# Side-chain swaps in a minibinder against a DUF2693 domain-containing protein

The site on this DUF2693 domain-containing protein posed a mixed chemical problem: a binder had to cover hydrophobic side chains from a helix and neighboring strands while accommodating the polar and charged residues around them. All structures and binding effects described here were computed, and none was measured.

Target sequence: MEKKIFVSEKAKAHLRKVFKCTNPMVWKALNFKSDSELARKIRFTALQQLGGVANWKPEEVETTHEETERTMTLHFGKRVQLVYDRKDGSSHVLVDGLERRCEPGLGIPEFMALSNEVEQMAMSL

Starting 64-residue binder: EEPLYMSPEQMAYMKKEIEEIKKEYGESKEFKEFKEVYKKYEGSSSRRLKILFLSFKSFIKANQ

The predicted pose of the binder on its target:
């Protein structure tokens, strides 16, 4: 599904004024055709202040995963990772490549709770 | 293809996968924990359910 944010024409005019940008730039931002800092600010304003409606539930970060023989890594956008190390059962939260948290010996319920906290943190960055 | 919630077909597939996992790992501590969490997330977004499945599979490998 292609991601899109719907706003009124008045809201589009407001976005052009506030951010001093063009109709094509607003269109690119609202249709996720640009990922510049300006485009992200436009999308945030549309959703938070102008009654913008997403055609998806807003997951402000892309989530992916990867597996190795030792680890499972959940990526919440480009900056945040949650790494489960199978060798010792530890869970590591990385932000910008730097470890911010380490939780030893979590079971599945606790790991799921941590993953939710980490995802919410990534959305607020 | 709604990424937010699973279709009935996707849910049926997932439930079938759970039954296959139960045959191999149904006595494990990890499967019991998985089932409890699954009940919590059954109506949740497909992303939460995918993370749960990945976590379970990874935790099973950790105890081999």
């Amino acid at each position: 599904m292609e991601k899109k944010i719907f706003v009124s024409e008045k809201a589009k005019a407001h976005l052009r004024k506030v951010f001093k940008c063009t109709n094509p730039m607003v269109w690119k931002a609202l249709n996720f055709k640009s990922d510049s800092e300006l485009a992200r600010k436009i999308r945030f304003t549309a959703l938070q202040q102008l009654g913008g409606v997403a055609n998806w539930k807003p997951e402000e970060v892309e989530t992916t995963h990867e597996e190795t023989e030792r680890t499972m890594t959940l990526h919440f956008g480009k900056r945040v990772q949650l790494v489960y190390d199978r060798k010792d059962g530890s869970s590591h939260v990385l932000v910008d490549g730097l470890e911010r948290r380490c939780e030893p010996g979590l079971g599945i319920p606790e790991f799921m709770a941590l993953s939710n906290e980490v995802e919410q943190m990534a959305m607020s960055l | 293809e709604e990424p937010l919630y699973m279709s009935p077909e996707q849910m049926a597939y997932m439930k079938k996968e759970i039954e296959e996992i139960k045959k191999e790992y149904g006595e494990s501590k990890e499967f019991k924990e998985f089932k409890e969490v699954y009940k919590k997330y059954e109506g949740s977004s497909s992303r939460r359910l995918k993370i749960l499945f990945l976590s379970f599979k990874s935790f099973i490998k950790a105890n081999q």

Each variant was built on, and compared with, the best design up to that point, called the incumbent.

## 1. p.Arg47Glu and p.Ile51Pro

With p.Arg47Glu and p.Ile51Pro in binder helix 3, predicted binding was far weaker. Arg47 had formed salt bridges with target Glu59 and Glu119, while Ile51 had rested against target Phe76 and Met112. The variant could not be placed reliably. Charge repulsion and a helix-breaking proline were both plausible causes.

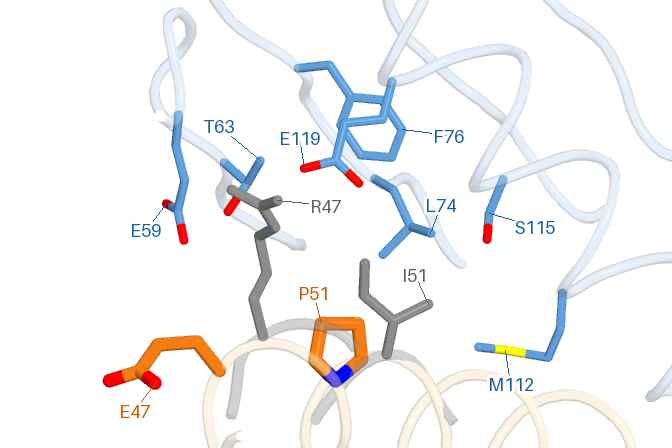
Swaps p.Arg47Glu and p.Ile51Pro overlaid on the earlier pose, with old side chains gray, new ones orange and target residues, including Glu59, Phe76 and Glu119, blue. Only one of the repeated predictions is pictured each time, with dashes for its possible hydrogen bonds; the text follows the consensus of the predictions, so the two can differ.

## 2. p.Ser55Thr and p.Lys61Glu

Predicted affinity rose with p.Ser55Thr and p.Lys61Glu in helix 3, and both were carried forward. Threonine, one methyl larger, kept serine's contact with target Phe111 and added Ile108. Lysine had paired with target Glu67 but sat beside the positive Arg86, with which glutamate now formed a salt bridge. The pose also shifted, and neither swap could be credited alone.

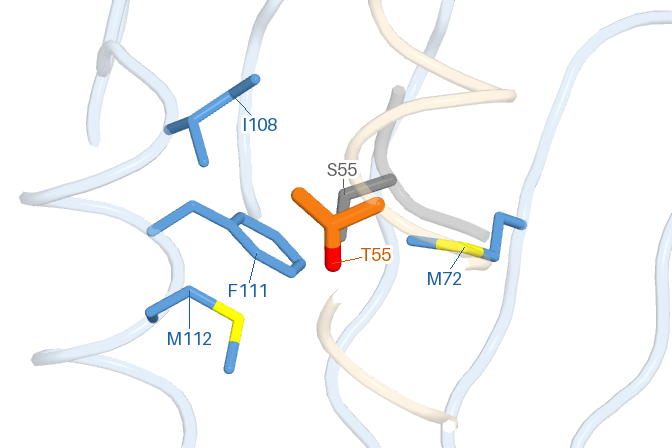
Swap p.Ser55Thr beside target Ile108 and Phe111.

## 3. p.Glu33Arg

The helix 2 swap p.Glu33Arg was predicted to be severely damaging. Glutamate had hydrogen-bonded to the backbone of target Ile108, whereas arginine retained only the contact with Pro109. A carboxylate suits the exposed amides at the start of a helix, and arginine probably could not replace that cap.

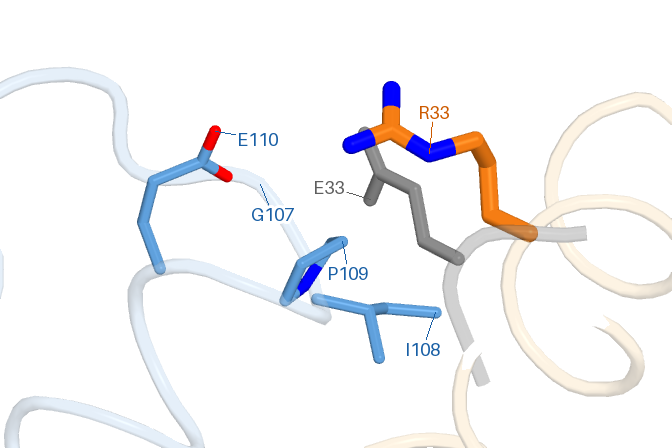
Swap p.Glu33Arg near target Ile108 and Pro109.

## 4. p.Leu52Ile

Predicted affinity fell sharply with p.Leu52Ile in helix 3. Both isomers touched target Met112, but the pose shifted and binder Glu1 lost its hold on target Thr64. Branching nearer the backbone may have fitted poorly, though the contacts did not explain so large a loss.

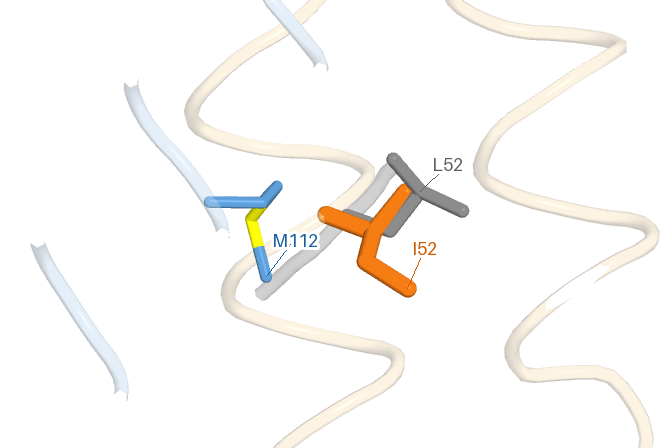
Swap p.Leu52Ile at target Met112, with the old binder overlaid on the new pose.

## 5. p.Glu1Asn

At the binder's N-terminus, p.Glu1Asn improved predicted binding and joined the incumbent. Asparagine stayed against target Thr64 and Glu66 but gave up glutamate's hydrogen bonds to Thr64 and His75. Removing a negative charge beside Glu66 apparently outweighed those losses.

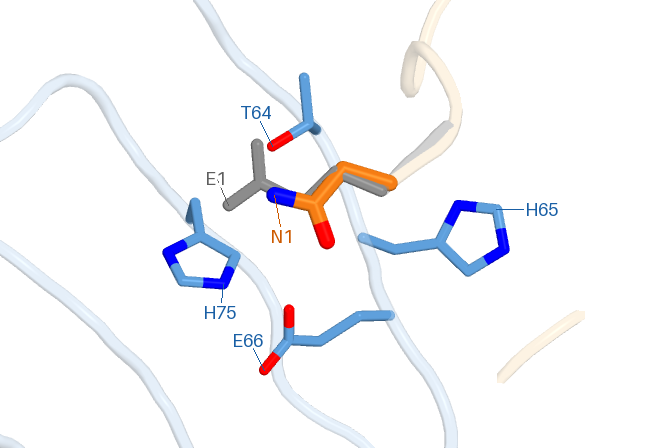
Swap p.Glu1Asn among target Thr64, Glu66 and His75.

## 6. p.Ile51Gln and p.Leu52Tyr

Together, p.Ile51Gln and p.Leu52Tyr greatly reduced predicted binding. Ile51 had contacted target Leu74, Phe76 and Met112, and Leu52 had shared that methionine. No dependable arrangement emerged for the variant. A polar amide in a hydrophobic patch, an oversized ring, or both could have been responsible.

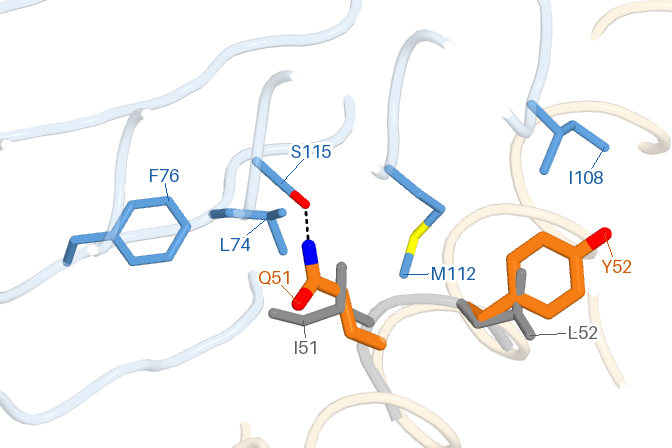
Swaps p.Ile51Gln and p.Leu52Tyr with target Leu74, Phe76 and Met112.

## 7. p.Asn1Arg

The swap p.Asn1Arg was predicted to be tolerated without benefit, so asparagine stayed. Arginine kept the contacts with target Thr64 and Glu66 and also reached His75. This suggested that shedding the acid mattered more here than supplying a positive charge.

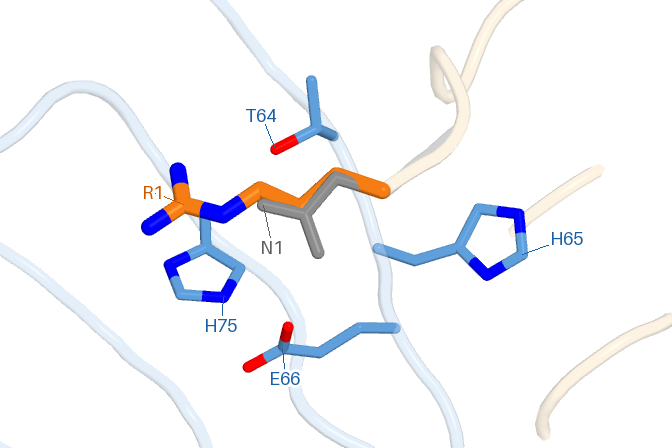
Swap p.Asn1Arg beside target Thr64, Glu66 and His75.

## 8. p.Val37Ala

Predicted binding was weaker after p.Val37Ala in helix 2. Valine had nestled against target Pro109 and Met112, whereas alanine only grazed Ile108, probably leaving that surface underfilled. Farther away, binder Glu2 and Leu4 lost their backbone hydrogen bonds to the target strand.

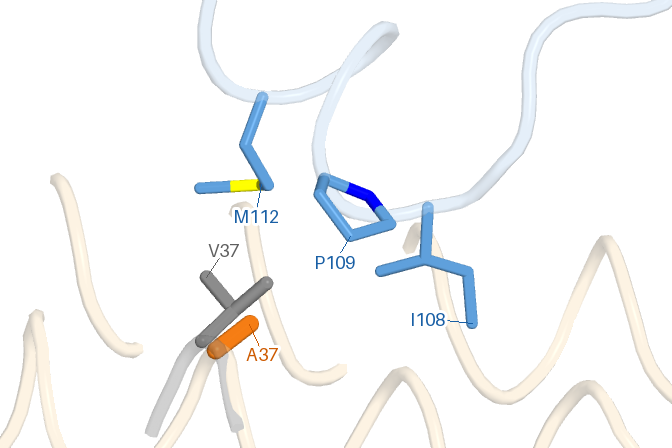
Swap p.Val37Ala facing target Ile108, Pro109 and Met112.

## 9. p.Glu2Tyr and p.Arg48His

Combining p.Glu2Tyr and p.Arg48His left predicted binding essentially unchanged, and neither was kept. In the N-terminal loop, tyrosine preserved the backbone hydrogen bond to target His65. In helix 3, histidine replaced arginine's contacts with target Ser115, Asn116 and Glu119 with a hydrogen bond to Glu119. The pairing could have concealed opposing effects.

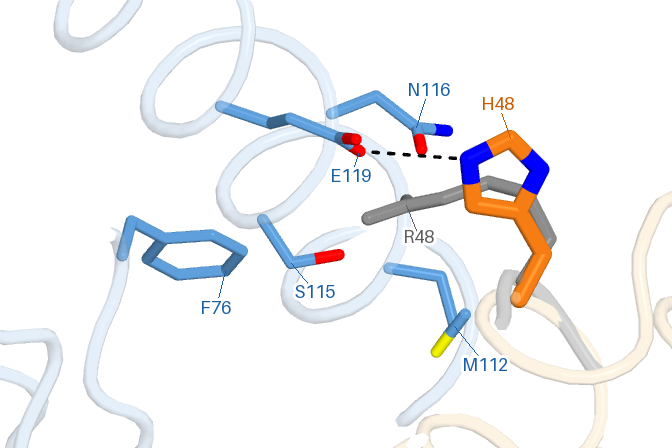
Swap p.Arg48His near target Ser115, Asn116 and Glu119.

## 10. p.Leu4Pro

The loop swap p.Leu4Pro made predicted binding much weaker. Leucine had lain along target Thr63, Thr64 and His65, with a backbone hydrogen bond to Thr63. Proline scarcely reached Thr63, and binder Glu2 also lost its bond to target His65. Lacking an amide hydrogen, proline likely disrupted this strand-like pairing.

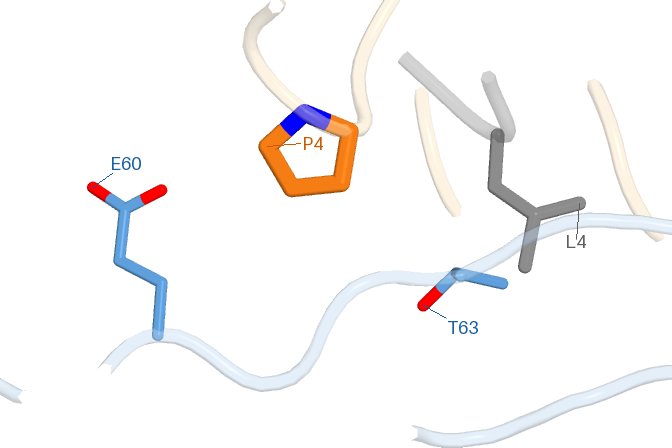
Swap p.Leu4Pro near target Glu60 and Thr63, with the old binder overlaid on the new pose.

## 11. p.Phe59Leu

Predicted affinity held about level with p.Phe59Leu in helix 3, and phenylalanine remained. Its ring had spanned target Tyr84, Leu106, Gly107, Ile108 and Phe111, while leucine met only Tyr84. The contacts did not reveal why so much packing was dispensable.

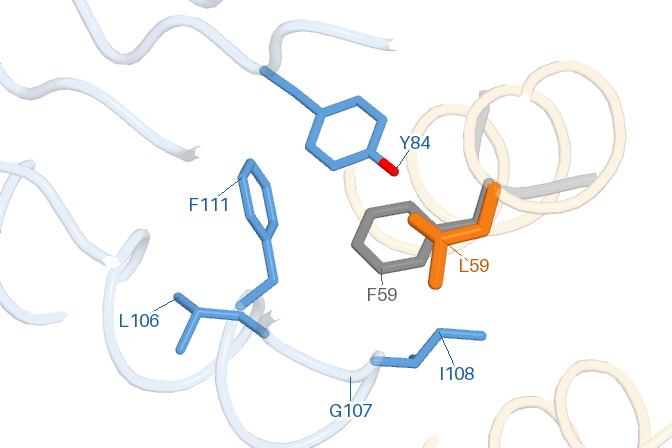
Swap p.Phe59Leu among target Tyr84, Ile108 and Phe111.

## 12. p.Pro3Leu

In the N-terminal loop, p.Pro3Leu was predicted to be tolerated, leaving the incumbent in place. Proline had only brushed target Thr63, Thr64 and His65. Leucine leaned on target Glu62, a charged partner that presumably offered a hydrophobic side chain little.

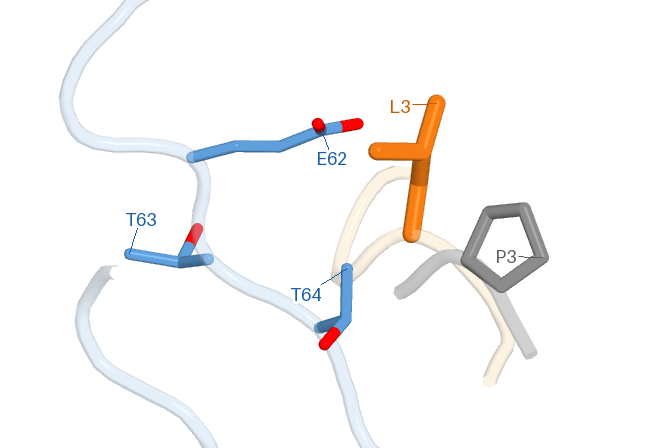
Swap p.Pro3Leu alongside target Glu62, Thr63 and Thr64.

## 13. p.Phe56Leu

Predicted binding was stronger with p.Phe56Leu in helix 3, and this variant became the incumbent. Phenylalanine had pressed against target Ile108, which leucine hardly met, while binder Arg48 gained a hydrogen bond to the backbone of target Met112. The smaller side chain may have let the helix settle more favorably.

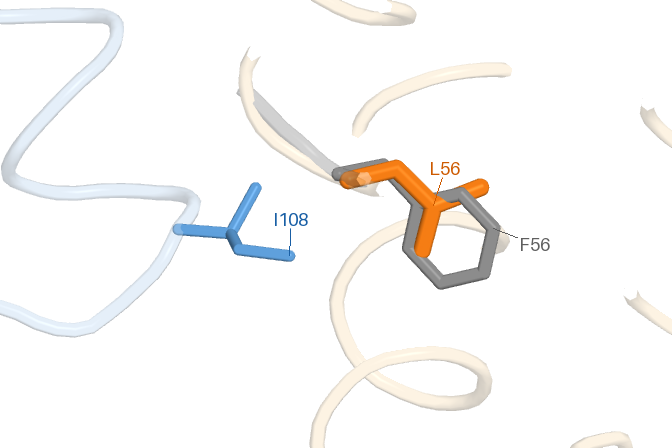
Swap p.Phe56Leu next to target Ile108.

## 14. p.Arg48His

On its own, p.Arg48His reduced predicted binding. Arginine had hydrogen-bonded to target Ser115 and the Met112 backbone, touched Asn116 and formed a salt bridge with Glu119. Histidine, shorter and mostly neutral, managed only a hydrogen bond to Glu119. Its tolerance in variant 9 might have reflected the accompanying tyrosine, or an earlier incumbent with no Met112 bond to lose.

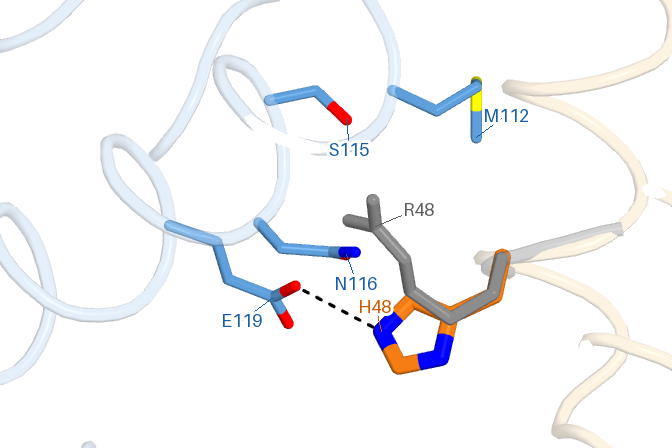
Swap p.Arg48His with target Met112, Ser115 and Glu119.

## 15. p.Leu54Tyr

Predicted affinity fell with p.Leu54Tyr in helix 3. Both side chains lay against target His65, but binder Glu2 lost its packing there, and binder Glu61 came near the like-charged target Glu67. The larger ring may have crowded this edge of the interface.

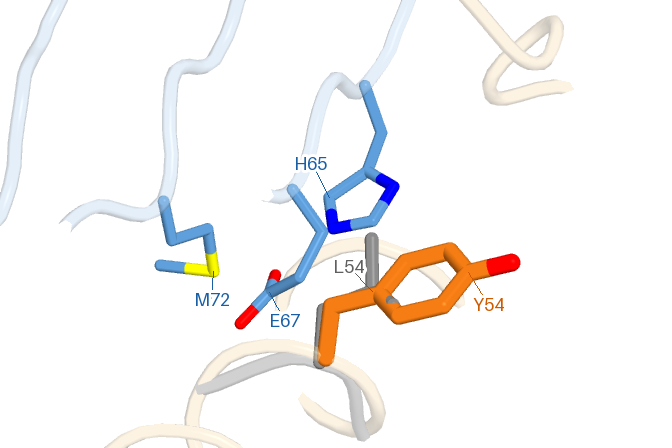
Swap p.Leu54Tyr beside target His65, Glu67 and Met72.

## 16. p.Glu33Met and p.Leu54Arg

The pair p.Glu33Met and p.Leu54Arg was predicted to be highly damaging. Methionine lost the hydrogen bond to the target Ile108 backbone. Arginine gained one to target His65, but the pose shifted and binder Glu2 lost its backbone pairing there. The missing cap echoed variant 3, although either swap could have contributed.

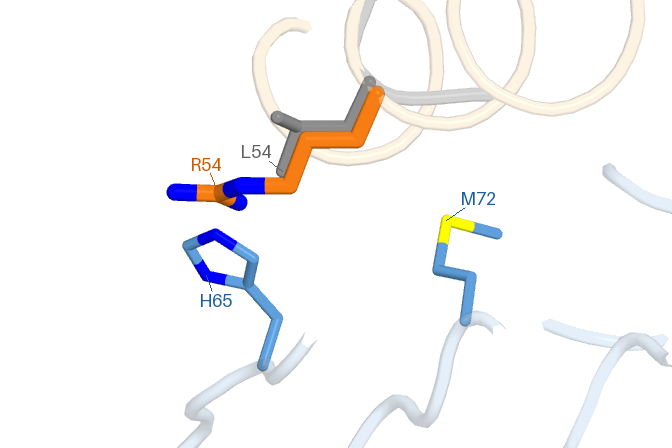
Swap p.Leu54Arg near target His65 and Met72, with the old binder overlaid on the new pose.

## What the predictions favored

Variant 13 was the best overall, carrying p.Glu1Asn, p.Ser55Thr, p.Phe56Leu and p.Lys61Glu. Its interface was modelled with confidence, and its predicted binding was far stronger than the starting design's.

Final sequence: NEPLYMSPEQMAYMKKEIEEIKKEYGESKEFKEFKEVYKKYEGSSSRRLKILFLTLKSFIEANQ

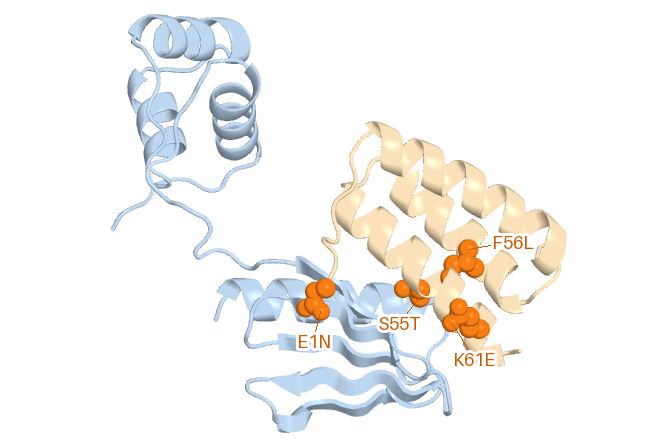
The final complex, with the target pale blue, the binder pale orange and side chains differing from the start as orange spheres.

The predictions favored an aliphatic center of binder Val37, Ile51 and Leu52 around target Met112, with leucine preferred to the aromatic residues tried at positions 54 and 56. Around this center they favored specific polar partners: binder Glu33 at the target Ile108 backbone, and binder Arg47 and Arg48 facing target Glu119. Binder Thr55 against target Phe111 and binder Glu61 opposite target Arg86 were supported as a pair. Positions 47 and 51 were likewise changed only in double swaps.

The binder's N-terminal loop fared best with no acid at position 1 and with residues 2 and 4 paired through their backbones to target His65 and Thr63. Binder positions 3 and 59 accepted leucine. The predictions argued against proline in the paired backbone or helix 3, loss of the carboxylate at position 33, a smaller side chain at 37, and even a shift of branching at 52.